The binder covered a surface near the N-terminus of its target, a DUF559 domain-containing protein from unclassified Ignavibacteriota. There a loop with exposed nonpolar side chains ran into a helix rich in lysine and arginine, with more lysines nearby. The binder was a helical minibinder of 64 residues. No affinities were measured: every structure and outcome described here is a computed prediction.

Target: MKFIPYNTELKLRARELRKRLTKAERKIWADFLSSLNIPIKRQKVLDNYIVDFYCSKAKLVIEVDGDSHSTKDGIEYDEHRTAVLESFGLEVIRFTNDEVLFEFNKVQDTIIEKIASKAGIGIEELI

Starting binder: QSLEEILEENPEAYKYLRQDVRLFKKAGLSDKEIYEEIKDGFEDYGDNFSKEDFKLLFEEAMSQ

Predicted structure:
């Protein structure tokens, strides 16, 4: 995996964020991502961003967003963030808090299929 | 593989590792806390390290 430069000054904030995950972030981590047979990192610093979850082998960023950015500025920020991450060869997938809390099986299936496809491994190896 | 060779092959990795260690020391983390932070995120510095090579780089960064 290619090295992705990052803003070192965000490492302390990332550490603090790992102590204060939202309810949805705690659920997806504790009940699913932490048990996968592939390394997943929480609150990973990439460039000038802190992403919720990151799988380097799959080149995949997984975001669990609360209320979406409905303002023009929020939409532009999310689009710029995604474009920068994609410029490093990463794919970004996003789920709402409600999807994680109330449609969890669908979230899991989507993530499993994406990781297996992008990392080139069988689903049985992942679970 | 010698420390000098590891440093020459991994200059970007060492640069970021040293910066992180310096940041955490300035923030008042203990050596143990720094080790735990760095150990859990060693992929931040590249995927091509042996664990032994990474340990040498980390010890060098901590000695600074």
């Amino acid at each position: 995996m290619k090295f992705i430069p990052y803003n070192t000054e965000l490492k302390l904030r990332a550490r603090e964020l790992r102590k204060r995950l939202t309810k949805a972030e705690r659920k997806i981590w504790a009940d699913f991502l932490s048990s996968l047979n592939i390394p997943i990192k929480r609150q990973k610093v990439l460039d000038n961003y802190i992403v919720d979850f990151y799988c380097s082998k799959a080149k995949l960023v997984i975001e669990v967003d609360g209320d979406s950015h409905s303002t023009k500025d929020g939409i532009e920020y999310d689009e710029h963030r995604t474009a920068v991450l994609e410029s490093f060869g990463l794919e970004v997938i996003r789920f709402t808090n409600d999807e994680v809390l109330f449609e969890f099986n669908k979230v899991q299936d989507t993530i499993i299929e994406k990781i297996a496809s992008k990392a080139g491994i069988g689903i049985e190896e992942l679970i | 593989q010698s420390l000098e060779e590891i440093l020459e092959e991994n200059p970007e990795a060492y640069k970021y590792l040293r910066q992180d260690v310096r940041l955490f020391k300035k923030a008042g983390l203990s050596d143990k806390e720094i080790y735990e932070e760095i150990k859990d995120g060693f992929e931040d510095y590249g995927d091509n390290f042996s664990k032994e090579d990474f340990k040498l780089l980390f010890e060098e960064a901590m000695s600074q």

Binder helix 2 lay along target F3, P5, Y6, T8, K11 and L12, while helix 3 faced target R15, R18, K41 and K44. All mutations were in the binder, and each trial was built on and compared with the current lead, the best design so far.

## Trial 1

E12D, F24M, E37M and Y45F came together. E12 had rested on target F3, F24 on target K11 and L12, and E37 had formed salt bridges with target R15 and R18; Y45 only grazed the target. The changes greatly decreased predicted affinity, and no reliable pose emerged. Methionine cannot form salt bridges, making E37M a plausible cause, though not an isolated one.

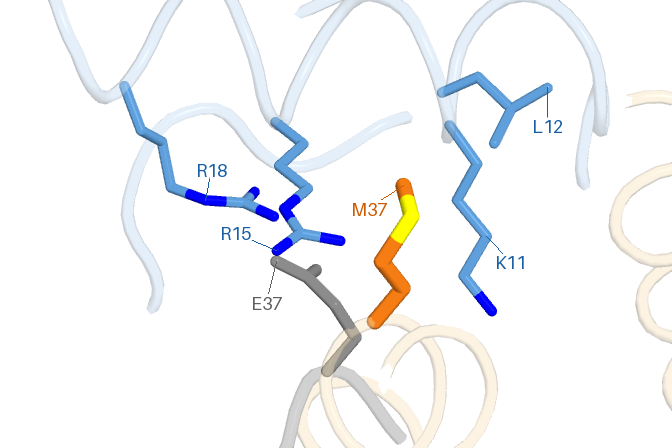
E37M near target K11, L12, R15 and R18, with the old side chain gray, the new one orange and target residues blue. These views use one predicted model apiece and draw its polar contacts as dashes; the description keeps to bonds found in a majority of the models.

## Trial 2

I38V and K55E altered residues with no lasting target contact. The computed verdict was an improved binder, which became the current lead. Neither new residue engaged the target, but binder D44 gained a hydrogen bond to target S56, and binder Y45 settled against target F3. Altered helix packing, or a more negative charge facing a basic surface, may have helped.

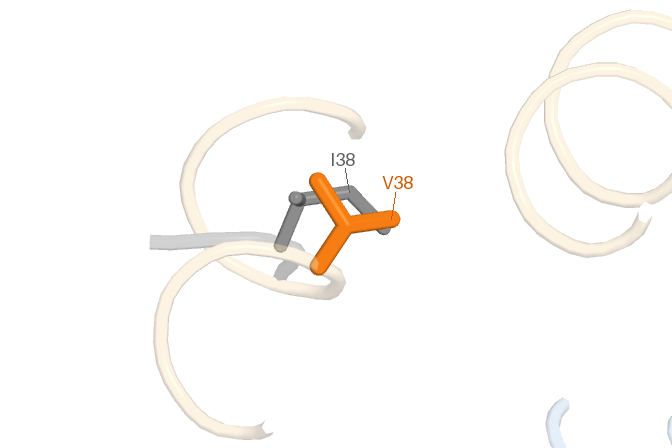
I38V, with no target residue close enough to draw.

## Trial 3

The mutations were Y16F, D20E and E43P. Y16 had covered target F3, P5 and Y6, D20 had bonded to target Y6 and K11, and E43 had paired with target K41. Predicted binding was lower. F16 and E20 kept their predecessors' partners, while P43 lost the salt bridge. Proline also disrupts helical hydrogen bonding, so E43P was the likeliest suspect.

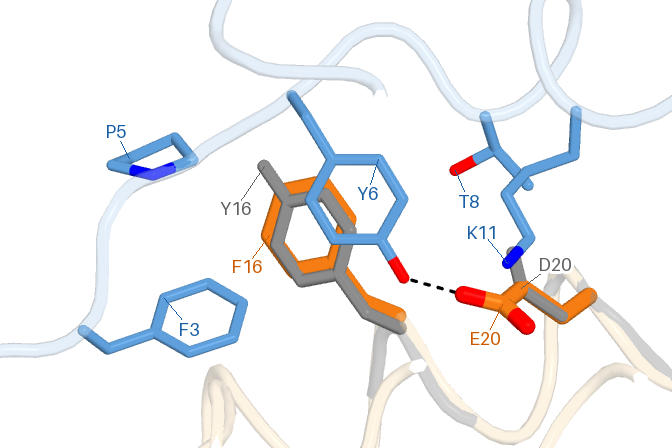
D20E and Y16F beside target F3, P5, Y6, T8 and K11.

## Trial 4

D20W, E33D, E37Q and D44L changed acidic residues that had paired with target K11, R15, R15 and R18, and K44, respectively. Once they were introduced, the modelled interaction weakened sharply, leaving no dependable pose. Only position 33 kept its charge, so the binder probably lost much of its attraction to the basic surface.

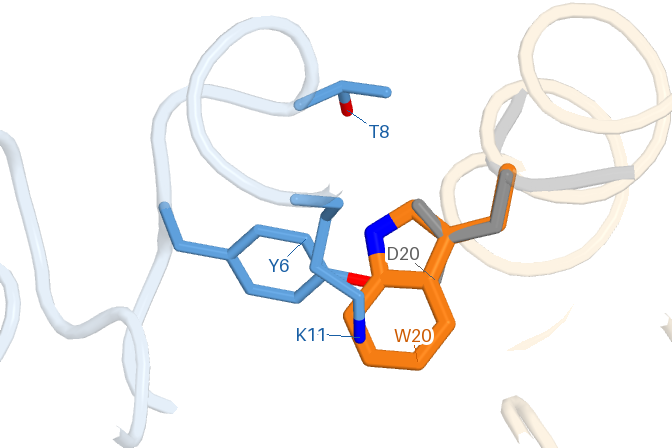
D20W, overlaid on the earlier design's pose, near target Y6, T8 and K11.

## Trial 5

This trial combined L23F, G41I and F49L. L23 had lain against target T8 and L12, G41 had brushed target K44, and F49 had no regular partner. The model returned essentially unaltered binding, and the current lead stayed. The larger F23 also reached target E9, but binder Q19 lost its hydrogen bond to target T8 as binder D20 gained one. Gains and losses may have cancelled.

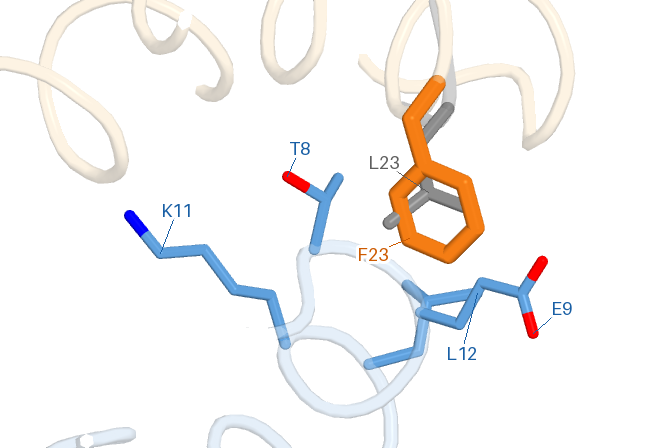
L23F among target T8, E9, K11 and L12.

## Trial 6

Q19L, F24W and Y45W replaced a hydrogen-bond partner of target T8, a ring on target K11 and L12, and a ring on target F3. Together they cut predicted affinity heavily. L19 could not hydrogen-bond, W45 stayed on target F3, and W24 extended to target R15. Binder A27 lost target L12, and binder E33 lost its salt bridge to target R15, suggesting that tryptophan crowded this region.

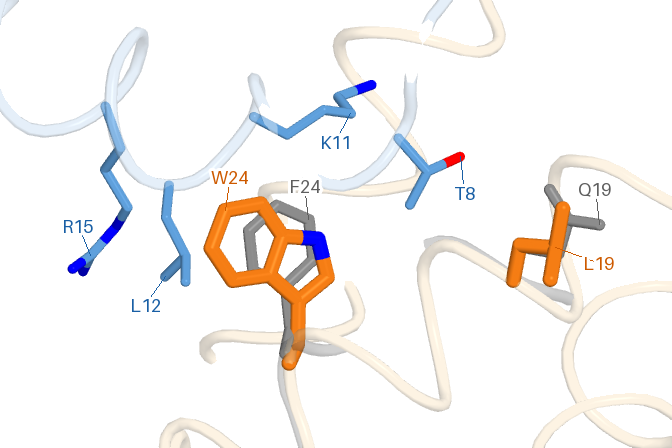
F24W and Q19L with target T8, K11, L12 and R15.

## Trial 7

Q19P, Y45W and D47G were tried. Q19 had hydrogen-bonded to target T8, Y45 had leaned on target F3, and D47 had no steady partner. The predicted verdict was a severely impaired binder. P19 hardly reached target T8, and binder D44 lost its bond to target S56. Proline may have distorted helix 2, although Y45W, shared with trial 6, was also suspect.

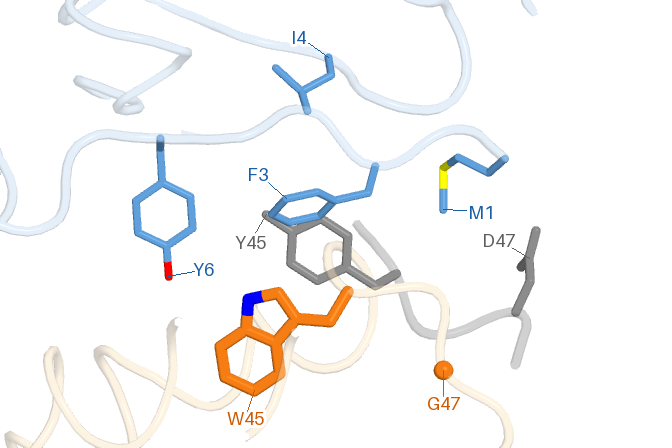
Y45W and D47G near target M1, F3, I4 and Y6.

## Trial 8

L23F and G41I returned, now with D47E. L23 had touched target T8 and L12, G41 had skimmed target K44, and D47 had no consistent contact. Predicted binding was higher, and this became the current lead. F23 again reached target E9, binder D20 replaced Q19 in bonding to target T8, and binder D40 paired with target K11 and K44. E47 found no steady partner. The advantage over trial 5 could have come from adding D47E or from retaining F49.

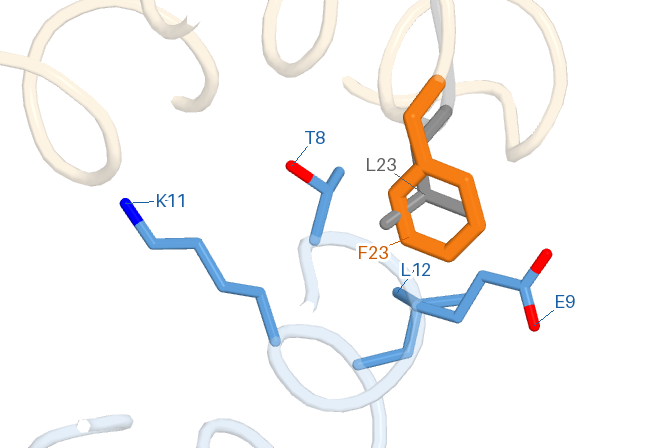
L23F against target T8, E9, K11 and L12.

## Trial 9

F24I, E37N and D40A altered the ring on target K11 and L12, the salt bridges to target R15 and R18, and those to target K11 and K44. With these in place, the computed interaction weakened drastically, and no trustworthy pose remained. Losing negative charge along with aromatic surface offered a likely explanation.

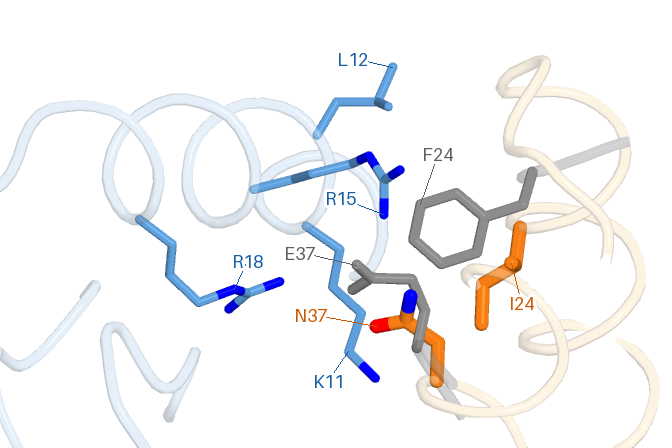
E37N and F24I, overlaid on the earlier design's pose, near target K11, L12, R15 and R18.

## Trial 10

The mutations were D44E, Y45R and E47R. D44 had bonded to target K44 and S56, Y45 had touched target M1 and F3 and hydrogen-bonded to the target's I4 backbone, and E47 had no stable contact. The model indicated greatly impaired binding and could not place the binder reliably. The new arginines may have been repelled by target lysines, and the tyrosine ring was gone.

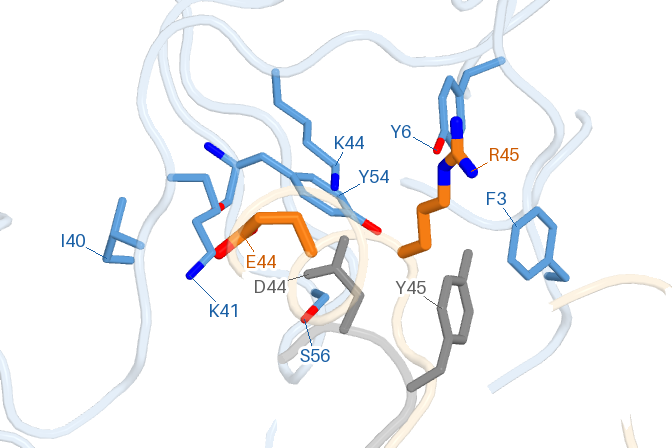
D44E and Y45R, overlaid on the earlier design's pose, near target F3, Y6, K41, K44 and S56.

## Trial 11

Y16Q, F23L, F24L and D44H changed the rings lining the target from F3 to L12, plus the partner of target K44 and S56. Predicted affinity fell steeply, with no credible pose. Leucine at 23 had been compatible with docking in earlier designs, so suspicion fell more on the other substitutions.

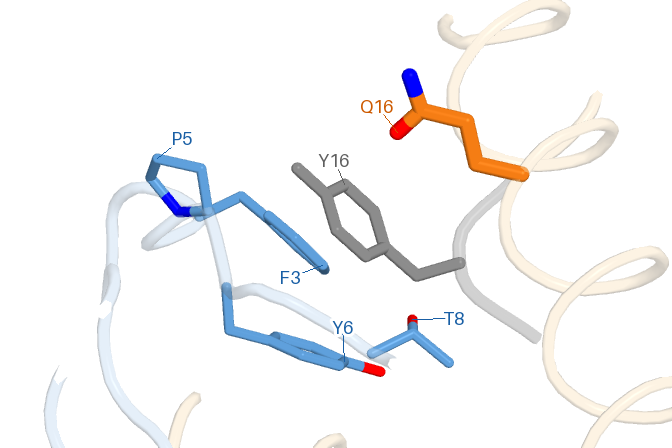
Y16Q, overlaid on the earlier design's pose, by target F3, P5, Y6 and T8.

## Trial 12

A13R, E33D, D40G and E47S came together. A13 had grazed target F3, E33 had paired with target R15, D40 with target K11 and K44, and E47 had no regular partner. The computed verdict was a much poorer binder, its placement uncertain. The added positive charge probably suited this surface badly, and glycine may have loosened helix 3.

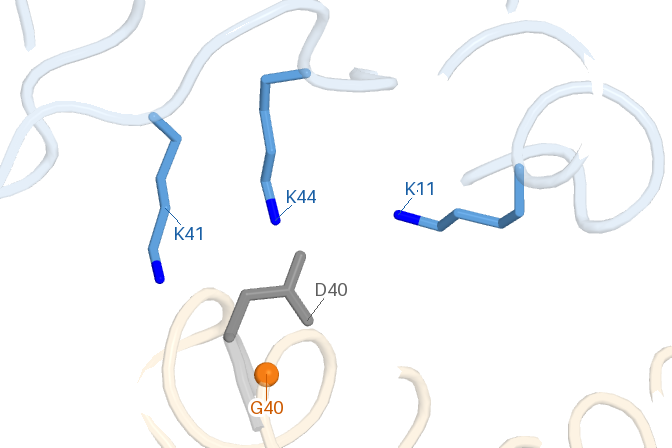
D40G beside target K11, K41 and K44.

## Trial 13

L7K, G46Y and E59K changed positions without persistent target contacts. Predicted binding was higher, and the variant became the current lead. The new residues also stayed clear, but binder A13 closed onto target F3, and binder E37 added a backbone hydrogen bond with target K11. The contacts did not explain how these mutations acted. Added positive charge was apparently tolerable away from the interface.

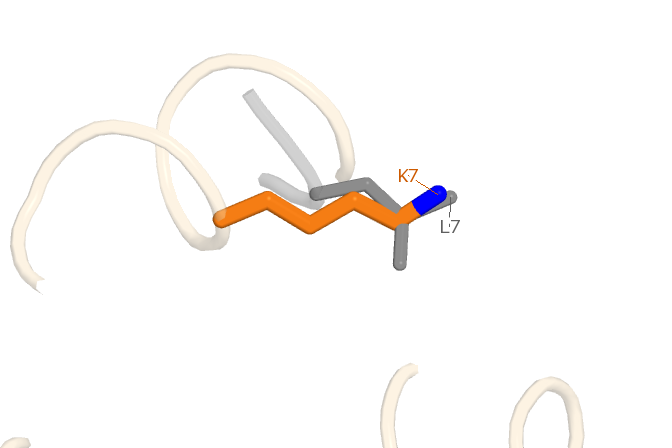
L7K, with no target residue within drawing range.

## Trial 14

Y16S, F24A and L29M replaced residues that had rested on target F3, P5 and Y6, on target K11 and L12, and on target R15, respectively. Once they were made, the modelled interaction weakened greatly and lacked a convincing pose. Serine and alanine were probably too small to cover the surface that the rings had buried.

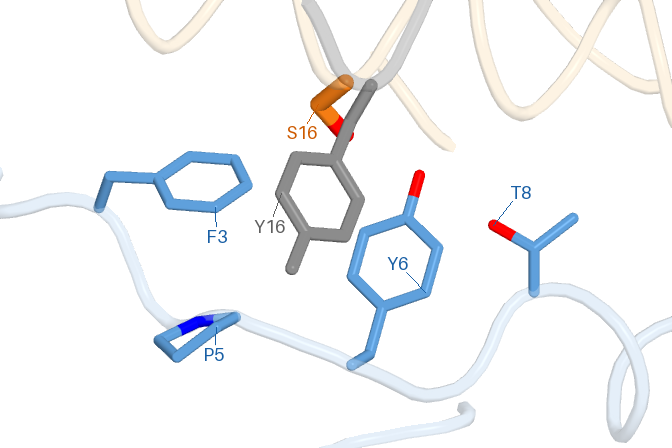
Y16S, overlaid on the earlier design's pose, near target F3, P5, Y6 and T8.

## Trial 15

This trial made Q19E, E37W and D40A. Q19 had only brushed target T8, while E37 had paired with target R15 and R18, and D40 with target K11 and K44. The model gave far poorer binding and no settled pose. A new acid at 19 did not compensate, suggesting that the placement of negative charge mattered.

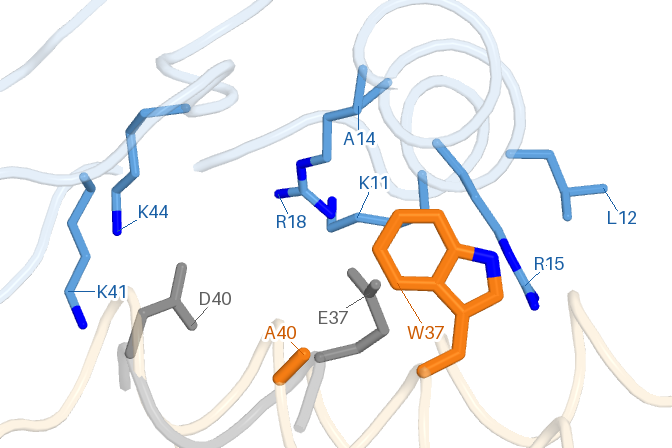
E37W and D40A facing target K11, R15, R18, K41 and K44.

## Trial 16

The mutations were N10Q, L29V and E33I. N10 had skimmed target M1 and F3, L29 had lain on target R15, and E33 was then only just touching that arginine. Predicted affinity hardly changed, and the current lead stayed. Q10 hydrogen-bonded to the target's M1 backbone. The shorter V29 left target R15, but I33 rested against it and binder E36 supplied a salt bridge, so neighbours seemed able to compensate.

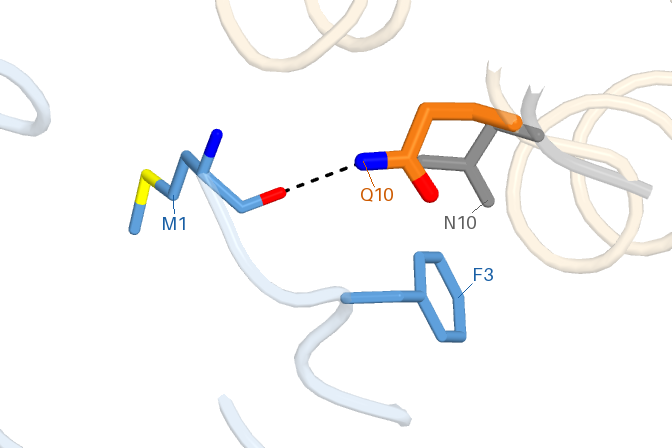
N10Q next to target M1 and F3.

## Trial 17

A13M and Y16L changed residues on target F3, with Y16 also spanning target P5 and Y6. The predicted verdict was a strongly impaired binder. M13 made no lasting contact, and L16 kept target F3 and Y6 but lost P5. This patch seemed to prefer a broad ring beside a small residue, though neither mutation was tested alone.

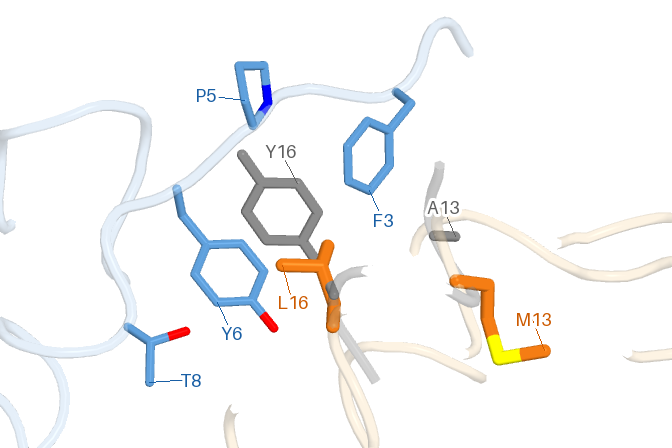
Y16L and A13M with target F3, P5, Y6 and T8.

## Trial 18

Q19K, K39Y, F42Y and E60D were combined. Q19 had grazed target T8, and the others had no steady partners. Predicted binding was higher, making this the current lead. K19 still only brushed target T8, and the other new residues stayed off the target. Binder E43 gained contact with target P39, but the contacts offered no clear explanation.

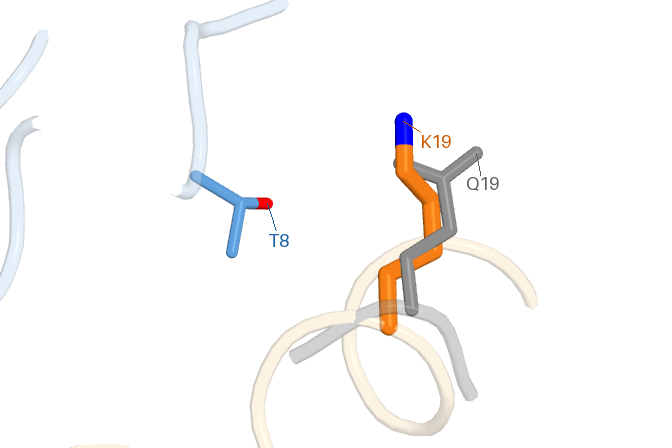
Q19K near target T8.

## The overall best design

The trial 18 design was best, carrying the mutations of trials 2, 8, 13 and 18. Its predicted binding was far better than the start's, and its interface was modelled with confidence. Most retained mutations lay outside the main contacts, although binder E47 now paired with target K57.

Final binder: QSLEEIKEENPEAYKYLRKDVRFFKKAGLSDKEIYEEVYDIYEDYYENFSKEDFELLFKDAMSQ

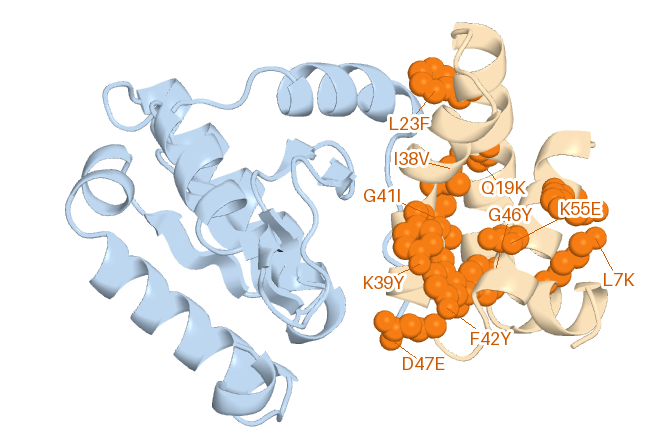
The final complex, with the target pale blue, the binder pale orange and side chains differing from the start as orange spheres.

## What the target wanted

The predictions favored aromatic cover for the target's N-terminal region: binder Y16 across target F3, P5 and Y6, binder Y45 on target F3, and binder F23 and F24 around target L12, with small residues at binder positions 13 and 27. They also favored well-placed acids: binder D20 and D40 for target K11, binder E37 for target R15 and R18, and binder D40 and D44 for target K44. Binder positions 29 and 33 appeared more forgiving.

The predictions disfavored neutralizing those acids, shrinking the rings at 16 and 24, tryptophan at 24 or 45, proline within the interface helices, and arginine close to the target's basic surface. Because mutations always came in groups, these preferences remained inferences from patterns across the trials.